The target is a bacterial PELOTA RNA-binding domain-containing protein, of which the sequence here may represent one domain. Its site is a largely helical surface with adjoining loops, and the binder is a 118-residue nanobody.

Target sequence: MDEHGVTDVNLIKPGIGEATRVLLRRKPELLILRDASEARVAHLVALAREKGVSVEIDVSLPYYATALIRSVRNA

Starting nanobody sequence: QVQLVESGGGLVQAGGSLRLSCAASGSIFSILIMGWYRQAPGKERELVAAILTEDGPTYYADSVKGRFTISRDNAKNTVYLQMNSLKPEDTAVYYCAALDDDDEHLYWGQGTQVTVSS

Backbone model:
């Protein structure tokens, strides 16, 4: 798998479990949460704050959380 | 479905040490991460330390690095927080927390008080 394919495949880590693994093993560029006030994501909010990871809220997210290892830039 | 029982809190003089324990029981086979939070009066709850149960990567808040150590007994779903060189600023209620990956639920203990006197 070339760097573009591996990078693209690994950019998005959906789900609380995958976001937790990413936040503990490395530093993602962005954490997206459906609702930051939910108890089930409290550890993600805390980890992101401590590690300086940006947090965005997207109420339409199909997962409770998603981590982006590398942000996708507009065009 | 996960119960967390904390122990080891108490009163200690600055420079002293305490060891907190948190035993998990119930439906424990899908616990992904365990950790410790603390909350001092008038402050937000903050993550202090965490450990990934799969392969053991750890996290420490900057305020406790080099002084606190989280560890896990693999034969028991028990985590420990060894707290050394304690400061009055470490005074807080310490909460154990565990994330169950199957139901995506974060479980909490009832908390244990740590008081560090000067």
């Amino acid at each position: 798998m070339d760097e573009h394919g591996v990078t693209d495949v690994n950019l998005i880590k959906p789900g609380i479990g995958e976001a937790t693994r990413v936040l503990l093993r490395r530093k993602p560029e962005l954490l997206i949460l459906r609702d930051a006030s939910e108890a089930r994501v409290a550890h993600l909010v805390a980890l992101a704050r401590e590690k300086g990871v940006s947090v965005e809220i997207d109420v339409s997210l199909p997962y409770y959380a998603t981590a982006l290892i590398r942000s996708v830039r507009n065009a | 479905q996960v119960q967390l029982v904390e122990s080891g809190g108490g009163l200690v003089q600055a420079g002293g040490s305490l060891r907190l324990s948190c035993a998990a029981s119930g439906s424990i086979f899908s616990i992904l991460i365990m950790g410790w939070y603390r909350q001092a009066p008038g402050k937000e709850r903050e993550l202090v330390a965490a450990i990934l149960t799969e392969d053991g990567p750890t996290y420490y808040a900057d305020s406790v690095k080099g002084r606190f150590t989280i560890s896990r007994d693999n034969a028991k779903n028990t985590v420990y927080l060894q707290m050394n060189s304690l400061k009055p600023e470490d005074t807080a209620v310490y909460y154990c927390a565990a994330l169950d990956d199957d139901d995506e639920h974060l479980y909490w203990g009832q908390g244990t008080q740590v008081t560090v006197s000067s």

The site combines nonpolar side chains, including target I16, L24 and L47, with charged ones such as R21, R25, R40 and E50. Numbering is sequential along each chain and follows no antibody scheme. All structures and binding outcomes are model predictions, and experiments might show otherwise. Each round mutates the reference, meaning the best design so far, and is compared with it.

Round 1 changes L to R at position 52, in CDR2, and the nanobody is predicted to bind worse. The leucine rests against target R21, L24 and R25. Arginine still reaches L24 but brings a positive charge close to R21 and R25, so repulsion is a likely cost. Nanobody I33 also shifts from target T20 and L24 to H43.

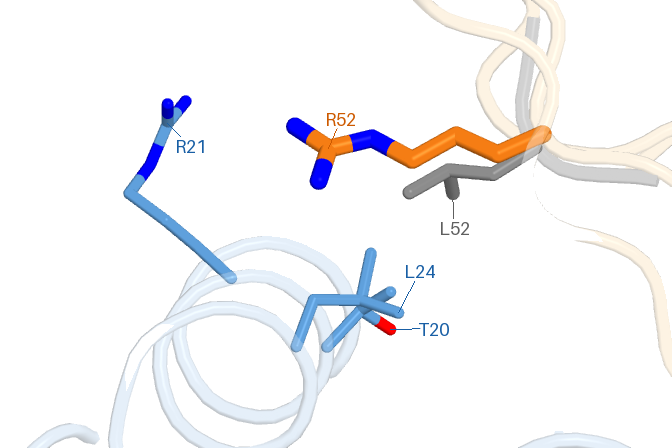
L to R at position 52, with the old side chain in gray, the new one in orange and target T20, R21 and L24 in blue. In every panel, a dashed line is a polar contact in that particular model; the text counts only contacts that most of the models share.

In round 2, D to W at position 101, in CDR3, makes predicted affinity fall sharply. The aspartate forms a salt bridge with target R21, which a bulky, neutral indole cannot replace. The variant has no reliable modelled placement, so the effects of lost charge and added size cannot be separated.

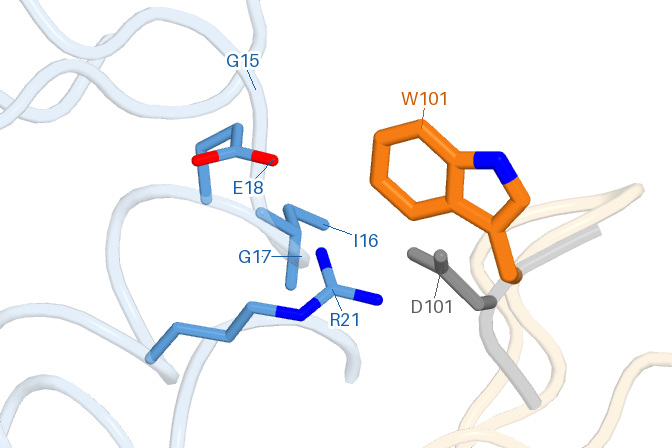
D to W at position 101, shown with target G15, I16, G17, E18 and R21.

Round 3 tests L to M at position 52, which underperforms in silico. Methionine touches target R21 and L24 but not R25, and the salt bridge from nanobody E54 to R21 disappears. Since this mutation adds no charge, shape probably matters here too, with a flexible, unbranched chain fitting less well than leucine.

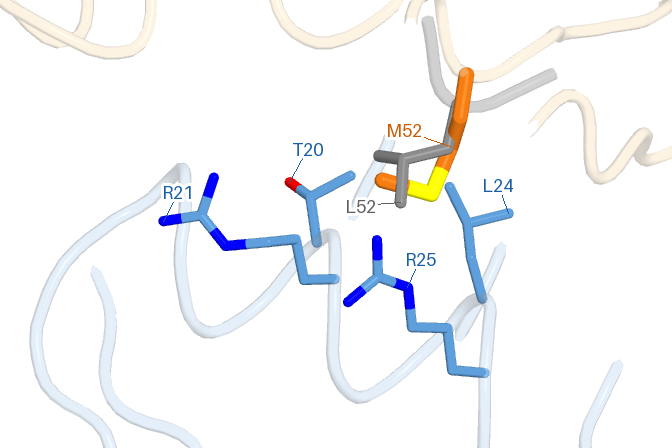
L to M at position 52, shown with target T20, R21, L24 and R25.

With E to K at position 54, in CDR2, the modelled interface deteriorates in round 4. Glutamate pairs with target R21 and R25, whereas lysine makes no lasting contact. The reversal removes an attraction and puts a positive side chain by a positive patch, and either could contribute.

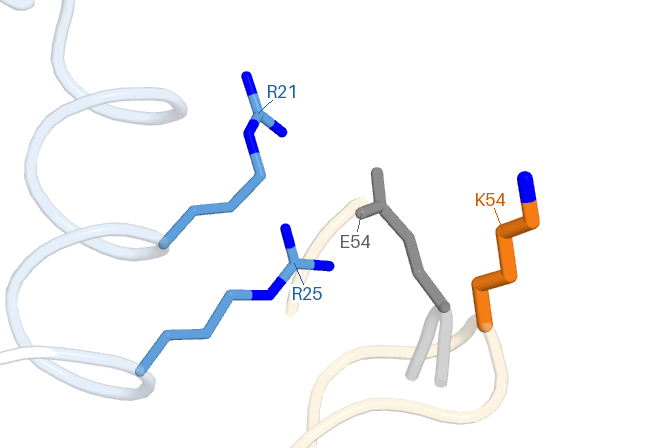
E to K at position 54, shown with target R21 and R25.

Round 5 combines L to F at position 32, in CDR1, with L to I at position 99 and D to Y at position 101, both in CDR3, and predicted affinity falls. Residue 32 keeps target G17 but trades T20 and R21 for I16, while residue 99 moves from target I16 and H43 to R40. The tyrosine only grazes target E18 and R21. Losing the aspartate's salt bridge is a plausible cost, but no single mutation can be blamed.

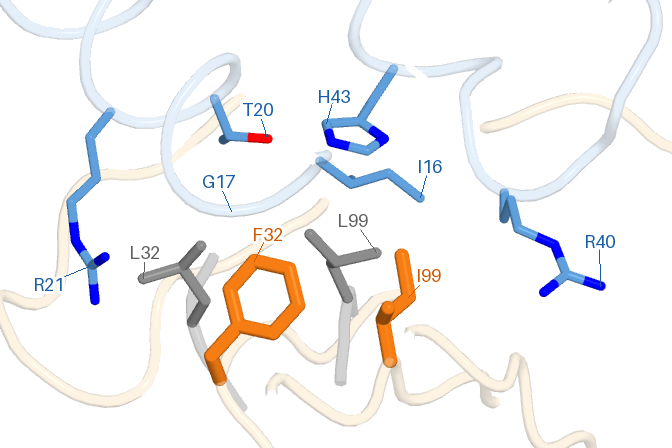
L to F at position 32 and L to I at position 99, shown with target I16, G17, T20, R21, R40 and H43.

Round 6 introduces D to I at position 55, in CDR2, with little change in predicted binding. A salt bridge with target R25 gives way to a glancing contact with L24. That bridge appears dispensable, perhaps because nanobody E54 also pairs with R25. The starting design remains the reference.

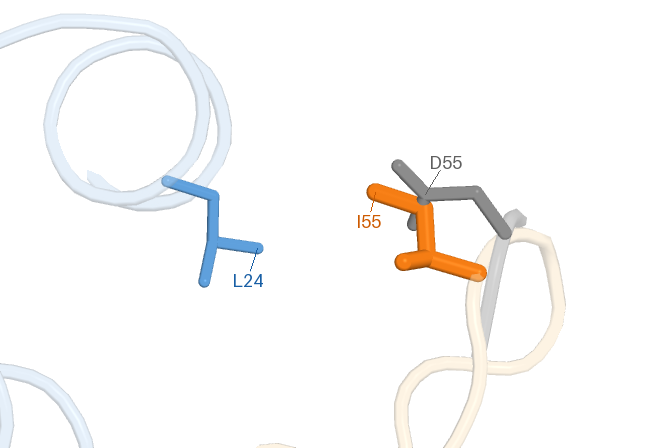
D to I at position 55, shown with target L24.

In round 7, Y to S at position 59, in CDR2, accompanies L to I at position 99 and D to S at position 103, in CDR3, and the variant performs about the same in silico. The tyrosine lies against target L24, L47, E50 and K51 and hydrogen-bonds to E50, while serine touches only L47. Residue 99 again moves to target R40, and residue 103 loses a marginal contact with that arginine. The tyrosine's broad footprint may be worth less than it appears, although the other mutations could mask a loss. The set is not retained.

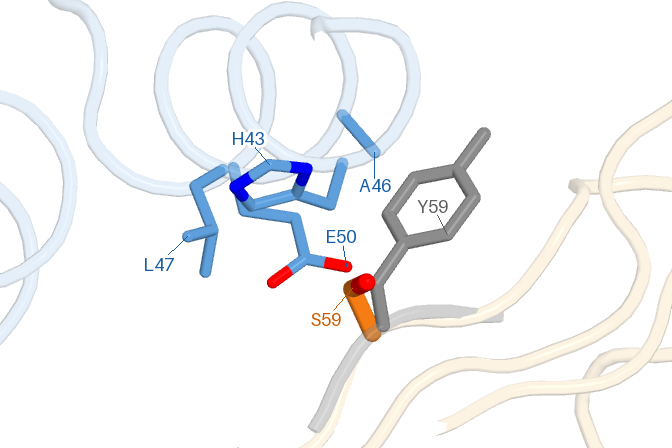
Y to S at position 59, shown with target H43, A46, L47 and E50.

The round 8 variant, E to D at position 104 in CDR3, is predicted to bind worse. Both side chains hydrogen-bond to the backbone of target I16 and lie against I16 and Y64. With aspartate, however, the hydrogen bond from this residue's backbone to target R40 is lost, as are contacts from nanobody E54 to target R21 and nanobody L99 to target H43. Glutamate's extra methylene probably lets the loop reach I16 and R40 together.

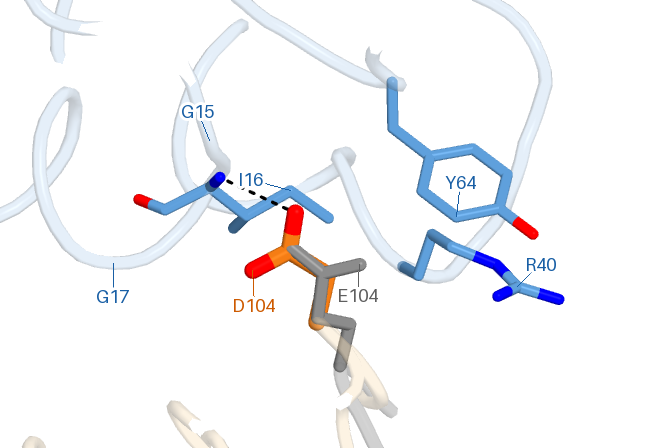
E to D at position 104, shown with target G15, I16, G17, R40 and Y64.

Round 9 makes Y to M at position 59, and predicted affinity rises. Methionine gives up the tyrosine's contacts with target L24, E50 and K51, keeps L47 and adds H43. Elsewhere, nanobody I33 moves to target H43, nanobody Y37 hydrogen-bonds to the backbone of A39, and nanobody E46 no longer sits near the like-charged E50. The slimmer side chain may let the nanobody settle more comfortably against this helix, though some of these shifts also occur in unimproved variants. This design becomes the reference.

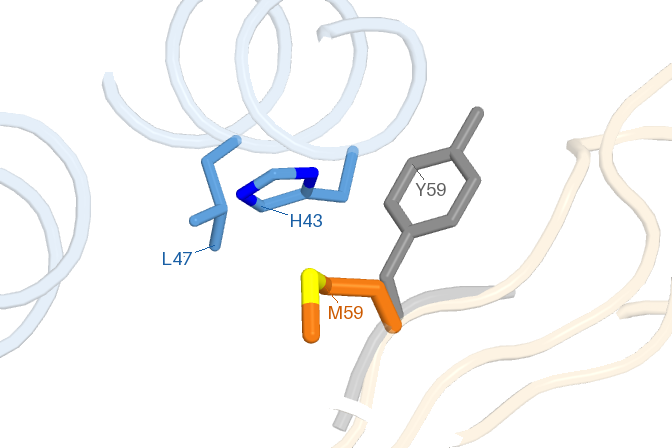
Y to M at position 59, shown with target H43 and L47.

For D to E at position 55, in round 10, predicted affinity is essentially unchanged. The longer acid loses the salt bridge with target R25 and finds no stable partner. As with isoleucine, this suggests that position 55 contributes little, and the aspartate stays.

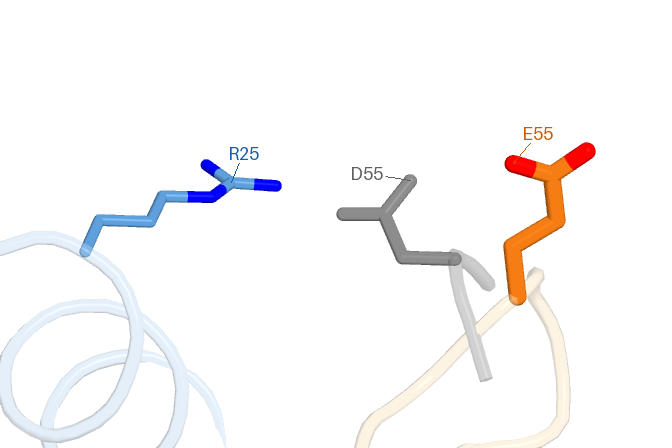
D to E at position 55, shown with target R25.

Round 11 changes L to Y at position 32, and the modelled interface deteriorates. In the current reference, leucine lies against target T20. Tyrosine instead contacts G17 and hydrogen-bonds to its backbone. The new bond apparently does not compensate for replacing a compact aliphatic group with a large ring.

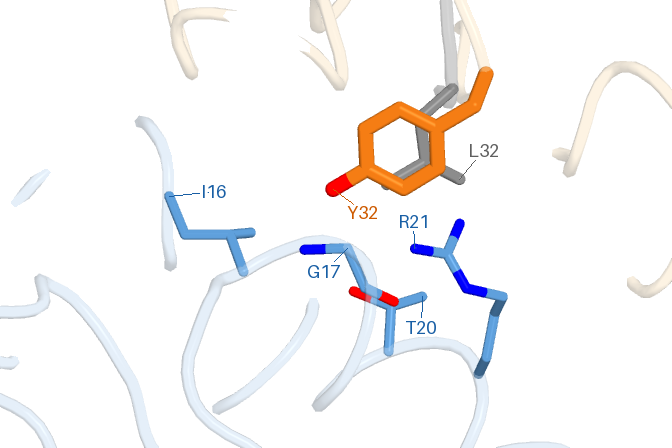
L to Y at position 32, shown with target I16, G17, T20 and R21.

In round 12, L to D at position 106, in CDR3, is predicted to bind far worse. Leucine covers target A39 and R40, and with aspartate the complex cannot be modelled with confidence. An acid might seem suited to a neighboring arginine, but this position more likely depends on nonpolar contact with the alanine and the arginine's hydrocarbon stem.

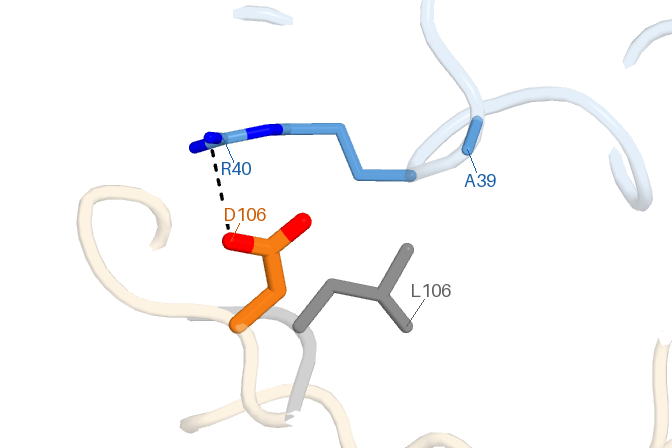
L to D at position 106, shown with target A39 and R40.

Round 13 brings together I to L at position 33 in CDR1, P to A at position 57 in CDR2 and L to I at position 99, and the combination outperforms the reference in silico. Residues 33 and 57 keep their respective partners, target H43 and L24. Residue 99 switches from target I16 to R40, and nanobody L32 gains contact with I16. A subtle refitting of nonpolar surfaces is plausible, but credit cannot be divided, particularly as I99 also appears in sets that bring no gain. All three mutations enter the reference.

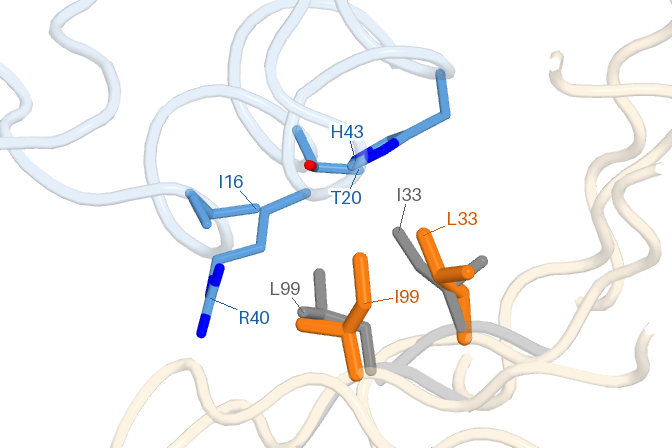
L to I at position 99 and I to L at position 33, shown with target I16, T20, R40 and H43.

With L to F at position 106, in round 14, predicted affinity drops steeply. The ring keeps target R40 but leaves A39 for H43. Around it, nanobody I99 loses R40, nanobody L47 loses H43, and nanobody L32 moves from I16 to T20. Hydrophobicity alone seems insufficient, as the larger ring probably displaces its neighbors.

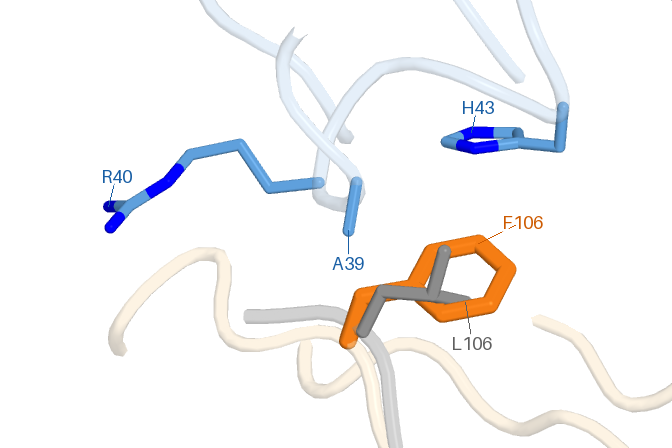
L to F at position 106, shown with target A39, R40 and H43.

Round 15 tests L to N at position 32, which underperforms by a wide margin in silico. Leucine now rests on target I16 and G17, while asparagine merely brushes G17. The salt bridge from nanobody D62 to target R49 also breaks, and gains elsewhere, including one from nanobody E54 to target R21, do not compensate. Because asparagine is close to leucine in size, the result points to a need for nonpolar surface.

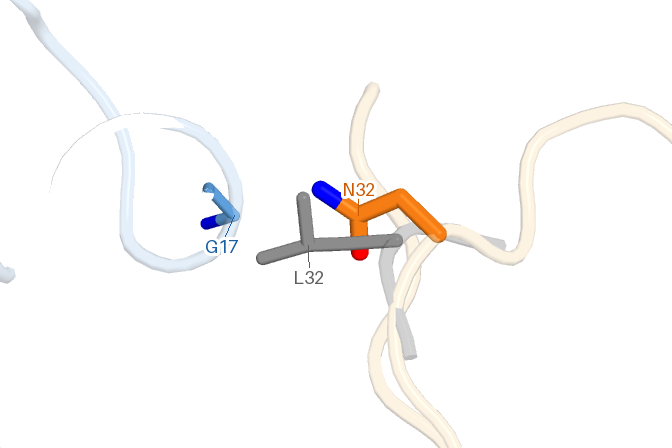
L to N at position 32, shown with target G17.

In round 16, L to I at position 52 is predicted to bind better. Leucine touches only target L24 in this reference, whereas isoleucine reaches T20 as well, and nanobody L32 also gains T20. Branching nearer the backbone may fill this part of the helix face more closely, consistent with the poorer predictions for the long, flexible arginine and methionine in the starting design. The mutation is carried forward.

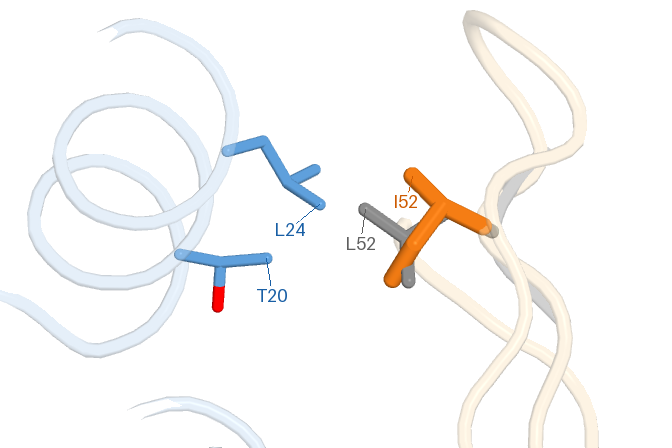
L to I at position 52, shown with target T20 and L24.

Round 17 makes L to I at position 106, and the modelled interface holds steady. Isoleucine preserves the contacts with target A39 and R40, although nanobody A57 loses target L24. Together with the aspartate and phenylalanine results, this suggests a preference for a medium-sized aliphatic side chain. Leucine is retained.

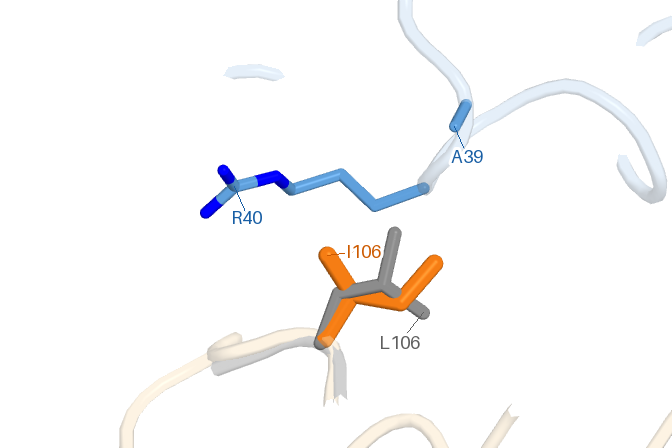
L to I at position 106, shown with target A39 and R40.

In round 18, E to W at position 54 leaves predicted affinity about where it was. The salt bridge with target R25 is replaced by an indole lying against R21, L24 and R25. Aromatic contact with the arginines may offset the lost charge pairing, which lysine has no comparable means of doing. The mutation is not adopted.

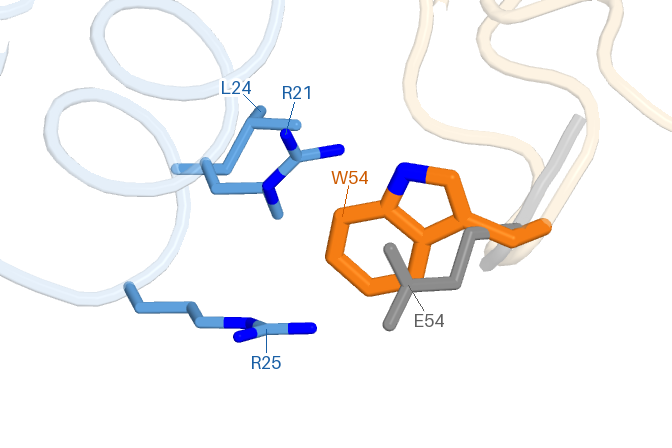
E to W at position 54, shown with target R21, L24 and R25.

The best design is the one from round 16, which has a confidently modelled interface and is predicted to bind far better than the start. It carries I to L at position 33, L to I at position 52, P to A at position 57, Y to M at position 59 and L to I at position 99.

Final nanobody sequence: QVQLVESGGGLVQAGGSLRLSCAASGSIFSILLMGWYRQAPGKERELVAAIITEDGATMYADSVKGRFTISRDNAKNTVYLQMNSLKPEDTAVYYCAAIDDDDEHLYWGQGTQVTVSS

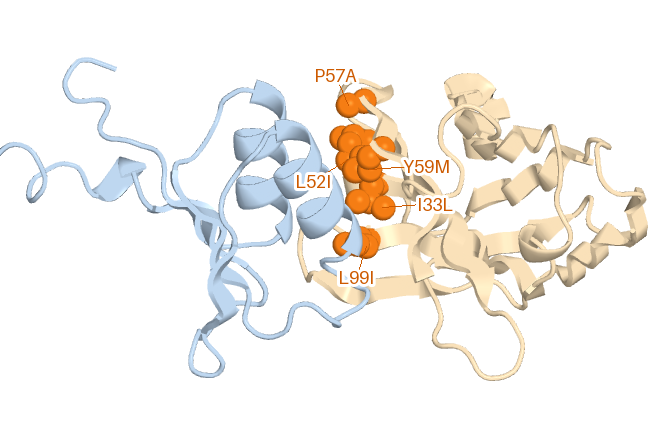
The whole final complex, with the target in pale blue, the nanobody in pale orange and side chains that differ from the start as orange spheres.

For this target, the predictions favor closely fitted nonpolar side chains supported by selected polar contacts. On the nanobody, that means leucine at 32 against target I16, G17 and T20, isoleucine at 52 against T20 and L24, methionine at 59 against H43 and L47, and leucine or isoleucine at 106 against A39 and R40. Nanobody L33, A57 and I99 are favored as a set. Glutamate at 104 appears to have the reach to link target I16 and R40, and aspartate at 101 is best kept opposite R21. The framework adds contacts whose importance is untested, including nanobody Y37 with target A39, D62 with R49 and K65 with E50.

Position 55 tolerates both replacements tried, and position 54 accepts either glutamate or tryptophan. The predictions argue against positive charge at 52 or 54 near target R21 and R25, methionine at 52, a shorter acid at 104, and aromatic or polar replacements at 32 and 106. They also disfavor a bulky ring in place of the aspartate at 101.